# A nanobody against a DUF721 domain-containing protein

A lysine projects from one helix of this target, a DUF721 domain-containing protein from Flavobacteriales, with nonpolar side chains beside it and acidic ones further along. Every structure and binding effect described here is computed, and none is measured.

Target sequence: MKRINETSSIKEVLNSFFNQKQINQGVVNSKIGIAWKKTAGNQLSKYTKDIYLKKNTLFIRVSNPMLKEEISYSKKKIIELINSELEKDIVEKIVLL

Starting nanobody: QVQLQESGGGLVQAGGSLRLSCAASGSISGILMMDWDRQAPGKQRELVATIFSNGKIKYADSVKGRFTISRDNAKNTVYLQMNSLKPEDTAVYYCNAFKLLSDSGFREYWGQGTQVTVSS

Folding the sequences together gives this model.
Amino acid sequence: MKRINETSSIKEVLNSFFNQKQINQGVVNSKIGIAWKKTAGNQLSKYTKDIYLKKNTLFIRVSNPMLKEEISYSKKKIIELINSELEKDIVEKIVLL
Amino acid sequence: QVQLQESGGGLVQAGGSLRLSCAASGSISGILMMDWDRQAPGKQRELVATIFSNGKIKYADSVKGRFTISRDNAKNTVYLQMNSLKPEDTAVYYCNAFKLLSDSGFREYWGQGTQVTVSS
């Protein structure tokens, strides 16, 4: 049995064009949560209901209106910080939900 | 609550070097990134270099290979080593710190700037 992809034998079959893209997107979305927590700290993370990347737009749902306003004034710096944590310039825009 | 003091500017001939310093004091825990920005007469302020709290560094294309940003944590100081200076590098250079506040939110702090003049 191949070790490279055995658990992965399904993954190796799914290691087709589609699964590669799907896996990469899932990894990016997992990293977004980690990067946001590092950038926002414990307080903002506590009030963040949802965060995800769709193409180059980062969507953030924050339950506190005052924190939402604070994020809105700092979008450019937050984008730079998130991209630094991702080690990739993928986020171009933030939308606050 | 963060004070930033730039130093090291001055007049230098083209091809020369200067090292700028930005000493940070006050409530400096929670700083997420520090920048060097510059503003030439009649132009908008532009980003020159960034150092992030995780140690990553970013440069504007116009200064890559000539400028180096660095940090001395023992002195709470960020440096900009500027080599191979050109007349177009003439500007007021500003230090900037972006900080996460302990109870929520973000705050940006600026130094007063230091003049760099590069003569041909």

Numbering is sequential along each chain, not by an antibody scheme. That lysine, target Lys77, forms salt bridges with binder Asp35 and Glu108 and a hydrogen bond with binder Asn96. The nanobody's Leu32, Met33, Phe52 and Phe98 gather around target Leu81. Each design is compared with its parent, the best design so far.

## Phe106 to Asn

Phe106 to Asn seems highly unfavorable to predicted binding. In the parent, this CDR3 ring lies against target Leu44, Ser74 and Ile78. The variant has no reliable pose, probably because a small amide cannot cover that largely nonpolar patch.

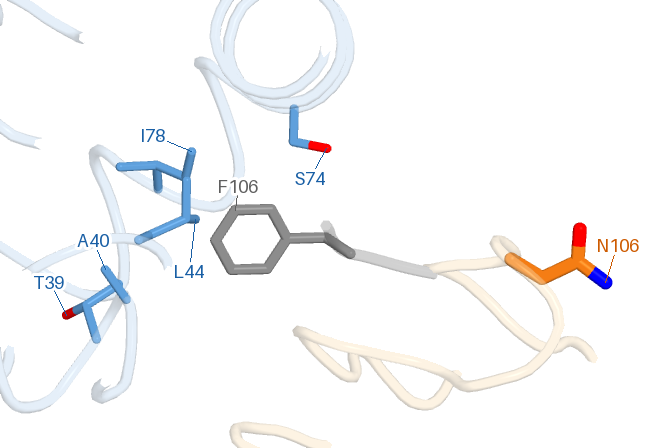
Phe106 to Asn on the parent's pose near target Leu44, Ser74 and Ile78, with the old side chain gray, the new one orange and target residues blue. In every panel, a dashed line is a polar contact in that particular model; the text follows the consensus of the predictions, so the two can differ.

## Asn96 to Ala, Asp103 to His

The computed outcome for Asn96 to Ala with Asp103 to His is a large loss. Within CDR3, Asn96 hydrogen-bonds to target Lys77, while Asp103 only grazes Gln43. Alanine cannot make that bond, but the variant's placement is uncertain and either edit could be responsible.

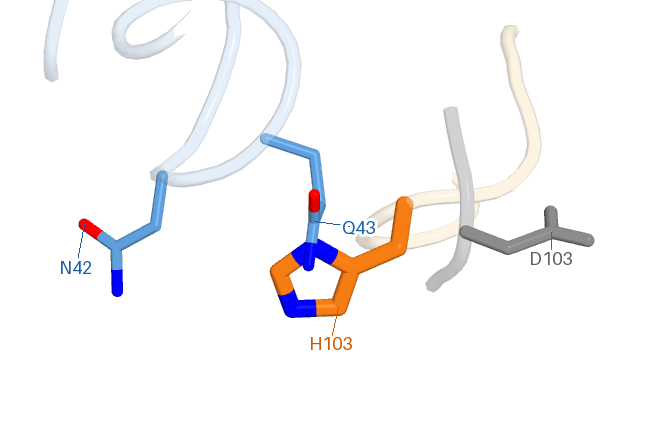
Asp103 to His on the parent's pose, near target Asn42 and Gln43.

## Phe98 to Trp

Next is Phe98 to Trp, and the prediction is much weaker binding. This CDR3 phenylalanine sits against target Ser74, Lys77 and Leu81. Tryptophan gives no dependable pose, which suggests the larger ring does not fit there.

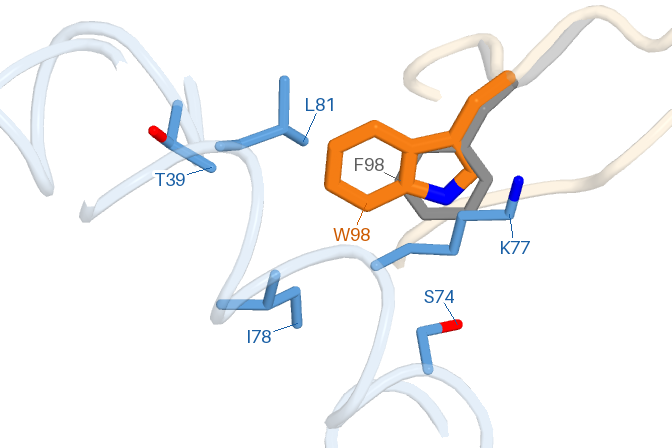
Phe98 to Trp on the parent's pose, among target Ser74, Lys77, Ile78 and Leu81.

## Gly105 to Leu

Consider Gly105 to Leu, which hurts modelled binding. This CDR3 glycine skims target Leu44, Leu67 and Glu70, and the leucine variant cannot be placed with confidence. The loop may need glycine's small size or backbone freedom.

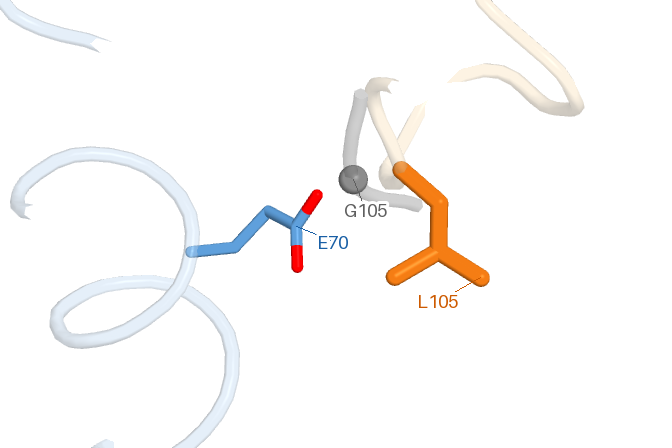
Gly105 to Leu beside target Glu70.

## Lys56 to Arg

Grafting Lys56 to Arg onto the parent improves its predicted grip. The CDR2 lysine hardly reaches target Ser84 and Glu87. Arginine packs against both and hydrogen-bonds to the Ser84 backbone, plausibly thanks to its longer reach and broad guanidinium group. Binder Ser104 also gains packing on target Gln43 and Leu44. This design becomes the parent.

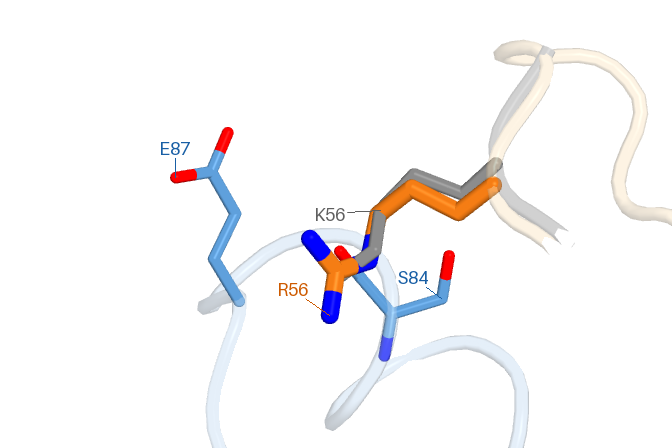
Lys56 to Arg beside target Ser84 and Glu87.

## Phe52 to Glu

Phe52 to Glu appears strongly unfavorable to computed binding. The CDR2 ring covers target Glu80, Leu81 and Ser84, and the variant finds no convincing pose. Glutamate would give up that cover and put a negative charge beside Glu80.

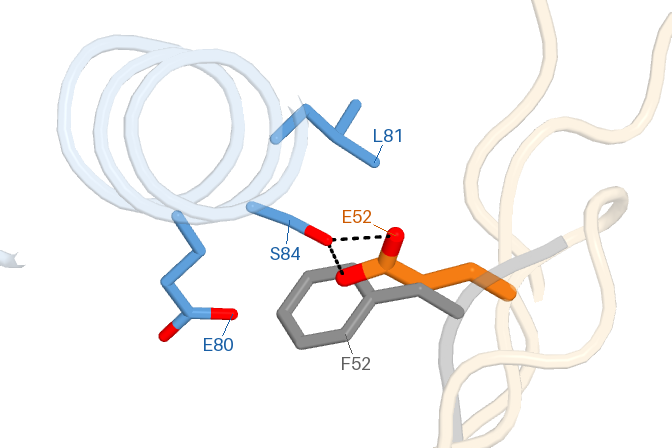
Phe52 to Glu near target Glu80, Leu81 and Ser84.

## Phe98 to Lys, Ser104 to Asn

For Phe98 to Lys with Ser104 to Asn, the predicted outcome is a heavy loss, with no reliable pose. Lysine would replace the ring on target Lys77 with a like charge. Asparagine could disturb the hydrogen bonds from CDR3's Ser104 to target Gln43 and the Leu44 backbone. The two effects cannot be separated.

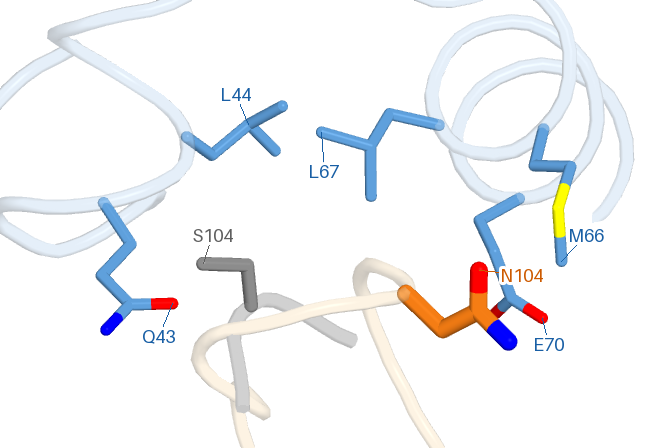
Ser104 to Asn on the parent's pose, near target Gln43, Leu44 and Leu67.

## Arg56 to Asp, Ser104 to Arg

Now Arg56 to Asp with Ser104 to Arg: the predicted call is sharply reduced binding. The pose is unresolved, so any cause is an inference. Aspartate would bring a short acid toward target Glu87, while arginine may crowd the space serine occupies against Gln43 and Leu44.

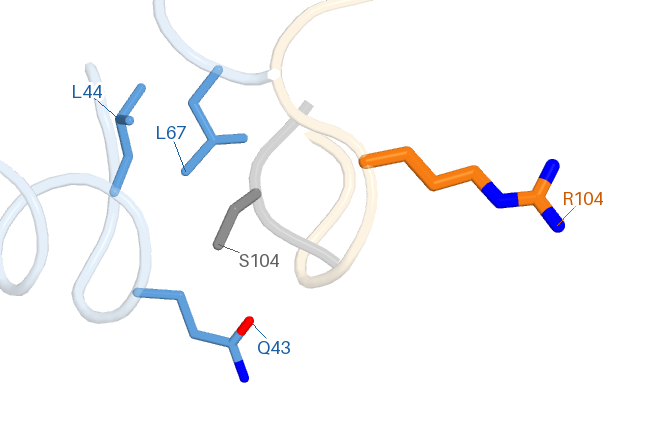
Ser104 to Arg on the parent's pose, near target Gln43, Leu44 and Leu67.

## Phe106 to Leu

Take Phe106 to Leu, which badly hurts predicted binding. In this parent the ring touches target Thr39, Leu44 and Ile78. Leucine is also hydrophobic yet yields no trustworthy pose, so the ring's breadth and shape probably matter.

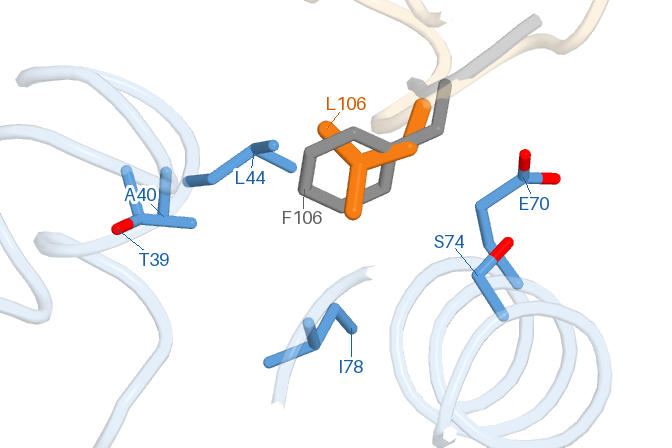
Phe106 to Leu among target Thr39, Leu44, Ser74 and Ile78.

## Thr50 to Phe

Putting Thr50 to Phe into the parent loosens its modelled grip. The CDR2 threonine only brushes target Glu80. Phenylalanine packs against it, as does binder Lys58, while Ser104 loses its packing on target Leu44. Covering a carboxylate with a nonpolar ring may cost more than the contact returns.

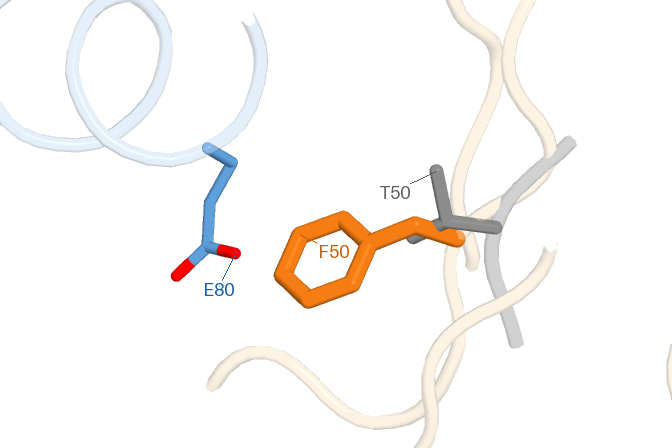
Thr50 to Phe beside target Glu80.

## Thr50 to Lys, Asn54 to Tyr

Thr50 to Lys with Asn54 to Tyr looks very unfavorable to predicted binding. Lysine might pair with target Glu80, but there is no firm pose to show it. Tyrosine replaces a compact CDR2 amide that hydrogen-bonds to target Ser84 and Glu85, a plausible cost, though neither edit is isolated.

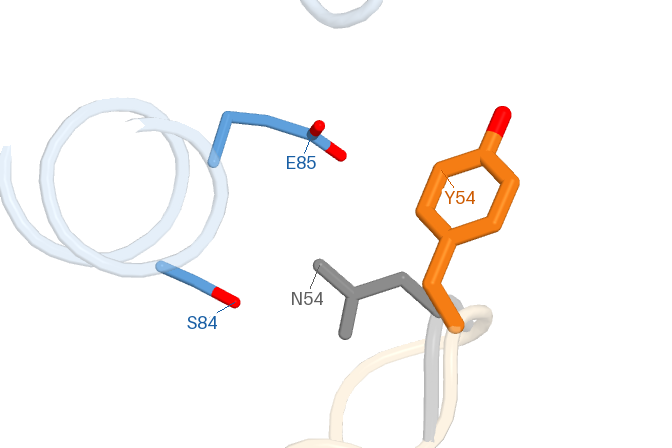
Asn54 to Tyr on the parent's pose, near target Ser84 and Glu85.

## Leu100 to Asn

The computed outcome for Leu100 to Asn is a gain. This CDR3 leucine simply rests on target Ala40, whereas asparagine hydrogen-bonds to the backbone of both Thr39 and Ala40. These residues end a helix, where free carbonyls likely welcome an amide. Binder Asp103 gains packing on target Gln43 and Phe106 on Ser74, while Ser104 loses its packing on Gln43 and Leu44. Asn100 is carried forward with Arg56.

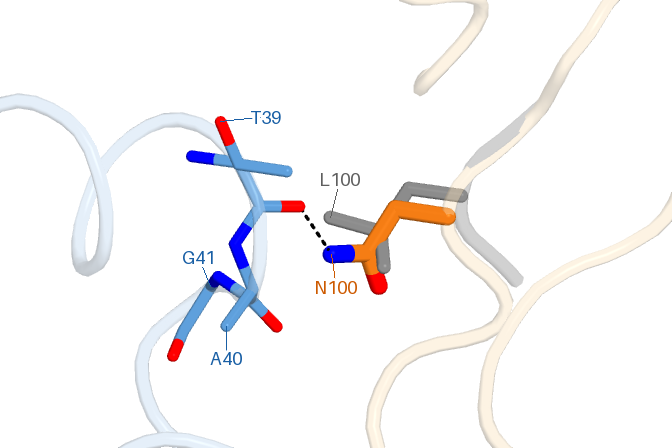
Leu100 to Asn near target Thr39, Ala40 and Gly41.

## Arg56 to Lys

Next comes Arg56 to Lys, and the prediction is much weaker binding. Lysine packs on target Glu87 and forms a salt bridge with it, but loses arginine's packing and backbone hydrogen bond at Ser84. Positive charge alone is apparently insufficient here.

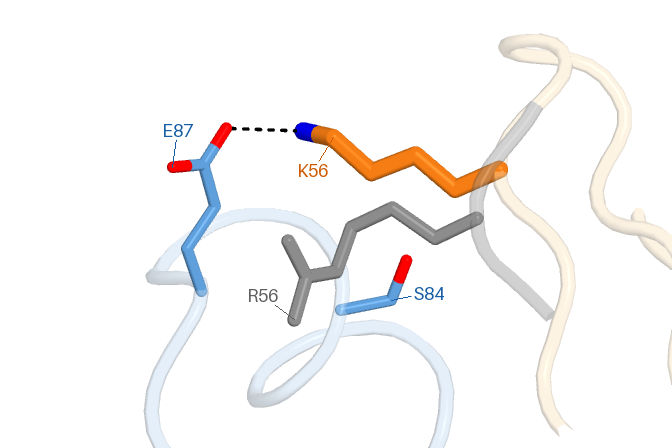
Arg56 to Lys beside target Ser84 and Glu87.

## Phe52 to Tyr, Phe106 to Leu

Consider Phe52 to Tyr with Phe106 to Leu, a pair that greatly hurts modelled binding. Tyrosine keeps the contacts with target Glu80, Leu81 and Ser84. Leucine retains only Ile78, where phenylalanine also reaches Thr39, Ala40, Leu44 and Ser74. Binder Asn100 loses its bond to Ala40, and Asp103 its packing on Gln43. Leucine is the likelier cause, given its effect alone in an earlier parent.

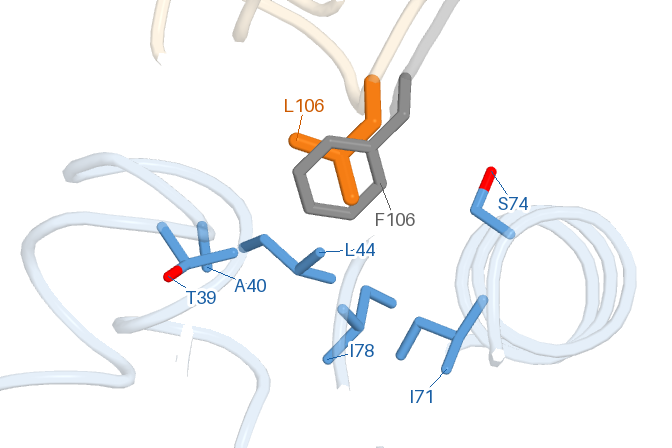
Phe106 to Leu among target Thr39, Ala40, Leu44, Ser74 and Ile78.

## Arg56 to Leu, Phe106 to Ser

Grafting Arg56 to Leu and Phe106 to Ser onto the parent loosens its predicted grip. Leucine keeps only packing on target Ser84, and serine makes no stable contact. The nanobody shifts, losing both Asn100 backbone bonds and the bond from Asn54 to Ser84. Binder Leu32 now meets target Lys38, Asn100 meets Gly41, and Leu101 makes a backbone bond with Thr39. These may explain why the loss is milder than for other designs lacking Phe106.

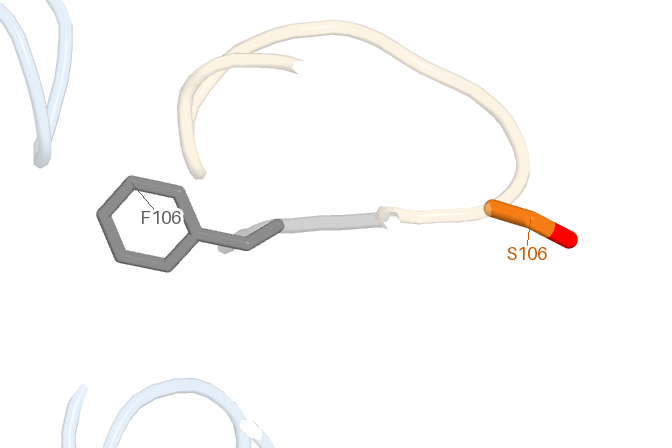
Phe106 to Ser, with the parent laid onto the new pose and no target residue close enough to draw.

## Phe52 to Asn, Gly105 to Tyr

It seems that Phe52 to Asn with Gly105 to Tyr is highly unfavorable to computed binding. Asparagine trades the ring's packing on target Glu80, Leu81 and Ser84 for a hydrogen bond to Ser84. Tyrosine reaches target Leu67, while binder Met33 slips off Lys77. Losing either the ring or the glycine could account for the result.

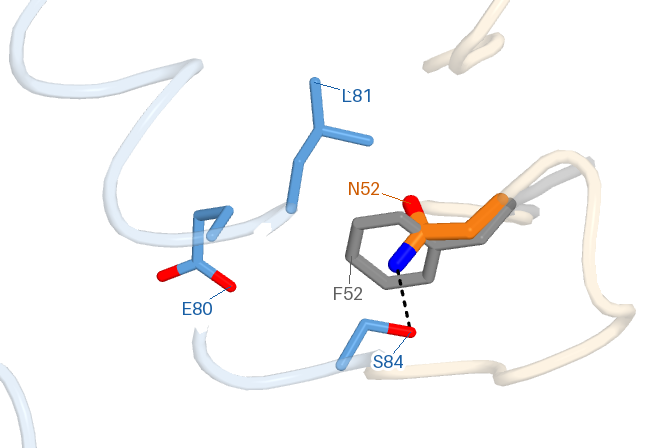
Phe52 to Asn near target Glu80, Leu81 and Ser84.

## Leu32 to Pro, Arg56 to Glu

The predicted outcome for Leu32 to Pro with Arg56 to Glu is a large loss. The nanobody docks differently: CDR1 position 32 leaves target Thr39 and Leu81 for Glu70, and position 56 leaves Ser84 and Glu87 to hydrogen-bond with Asn64. Proline may distort the loop, and Glu87 may repel the glutamate.

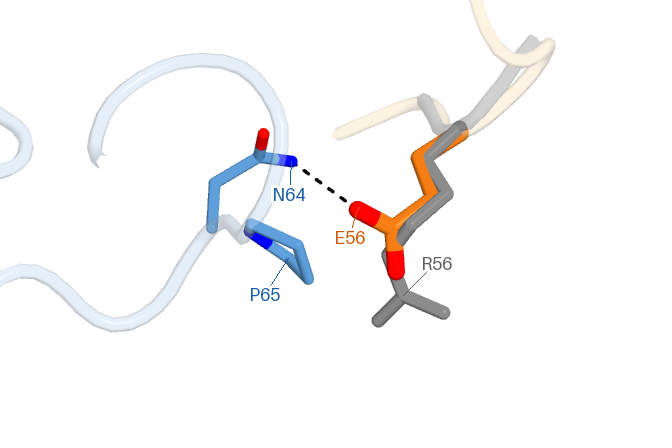
Arg56 to Glu near target Asn64 and Pro65, with the parent laid onto the new pose.

## Ser102 to Gly, Glu108 to Asp

Now Ser102 to Gly with Glu108 to Asp, both in CDR3: the predicted call is enhanced binding. Position 102 barely meets the target either way, staying near Gln43 and Leu44. Aspartate keeps the salt bridge to target Lys77 without glutamate's packing, and binder Asp103 exchanges packing on Gln43 for a hydrogen bond involving backbone. The loop may settle better, but these small changes do not clearly explain the gain or credit either edit. Both enter the parent.

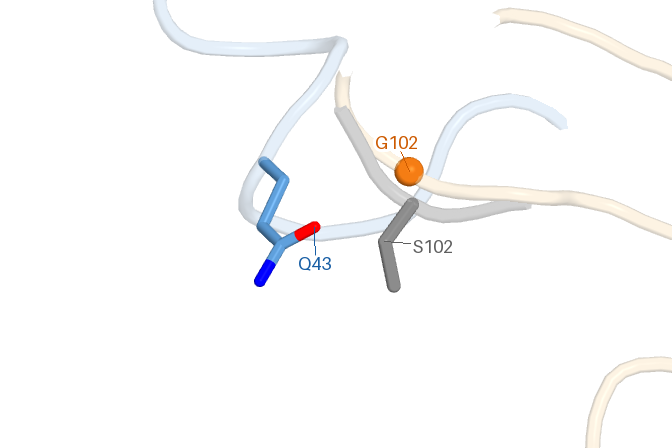
Ser102 to Gly near target Gln43.

## Arg56 to Ser, Asn100 to Val

Take Arg56 to Ser with Asn100 to Val, which severely hurts predicted binding and leaves no credible pose. Serine is probably too short for arginine's contacts with target Ser84 and Glu87, which in this parent include a salt bridge. Valine's side chain cannot hydrogen-bond to the Thr39 and Ala40 backbone. Their separate costs are unknown.

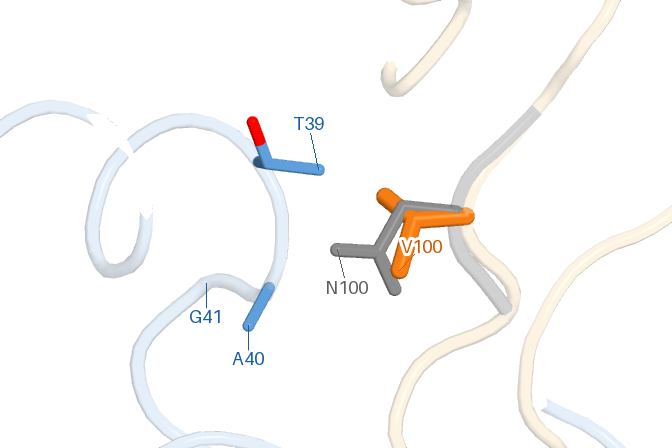
Asn100 to Val on the parent's pose, near target Thr39, Ala40 and Gly41.

## The resulting design and what the target favors

The best design carries Lys56 to Arg, Leu100 to Asn, Ser102 to Gly and Glu108 to Asp. It is predicted to bind far better than the starting nanobody, with a confidently modelled interface.

Final sequence: QVQLQESGGGLVQAGGSLRLSCAASGSISGILMMDWDRQAPGKQRELVATIFSNGRIKYADSVKGRFTISRDNAKNTVYLQMNSLKPEDTAVYYCNAFKNLGDSGFRDYWGQGTQVTVSS

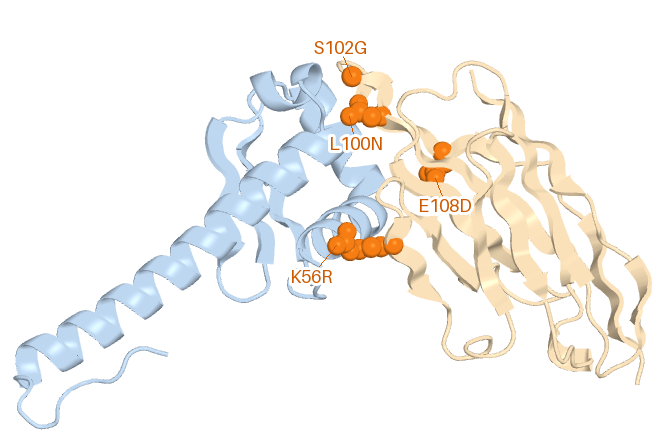
The final complex, with the target pale blue, the nanobody pale orange and side chains that differ from the start as orange spheres.

The predictions favor a core of three binder phenylalanines: Phe52 over target Glu80, Leu81 and Ser84, Phe98 against Lys77 and Leu81, and Phe106 across Thr39, Leu44, Ser74 and Ile78. Binder Leu32 and Met33 add cover on Leu81, while Asp35, Asn96 and Asp108 satisfy the charge of target Lys77.

At the edges, they favor polar groups that reach the target's backbone: arginine at binder position 56 for Ser84, with Glu87 alongside, and asparagine at 100 for Thr39 and Ala40. Binder Asn54 adds hydrogen bonds to Ser84 and Glu85.

They argue against shrinking Phe106, enlarging Phe98, placing an acid at 52, substituting even lysine for Arg56, or adding bulk at 50 or 105. An extra contact or salt bridge does not by itself improve predicted binding.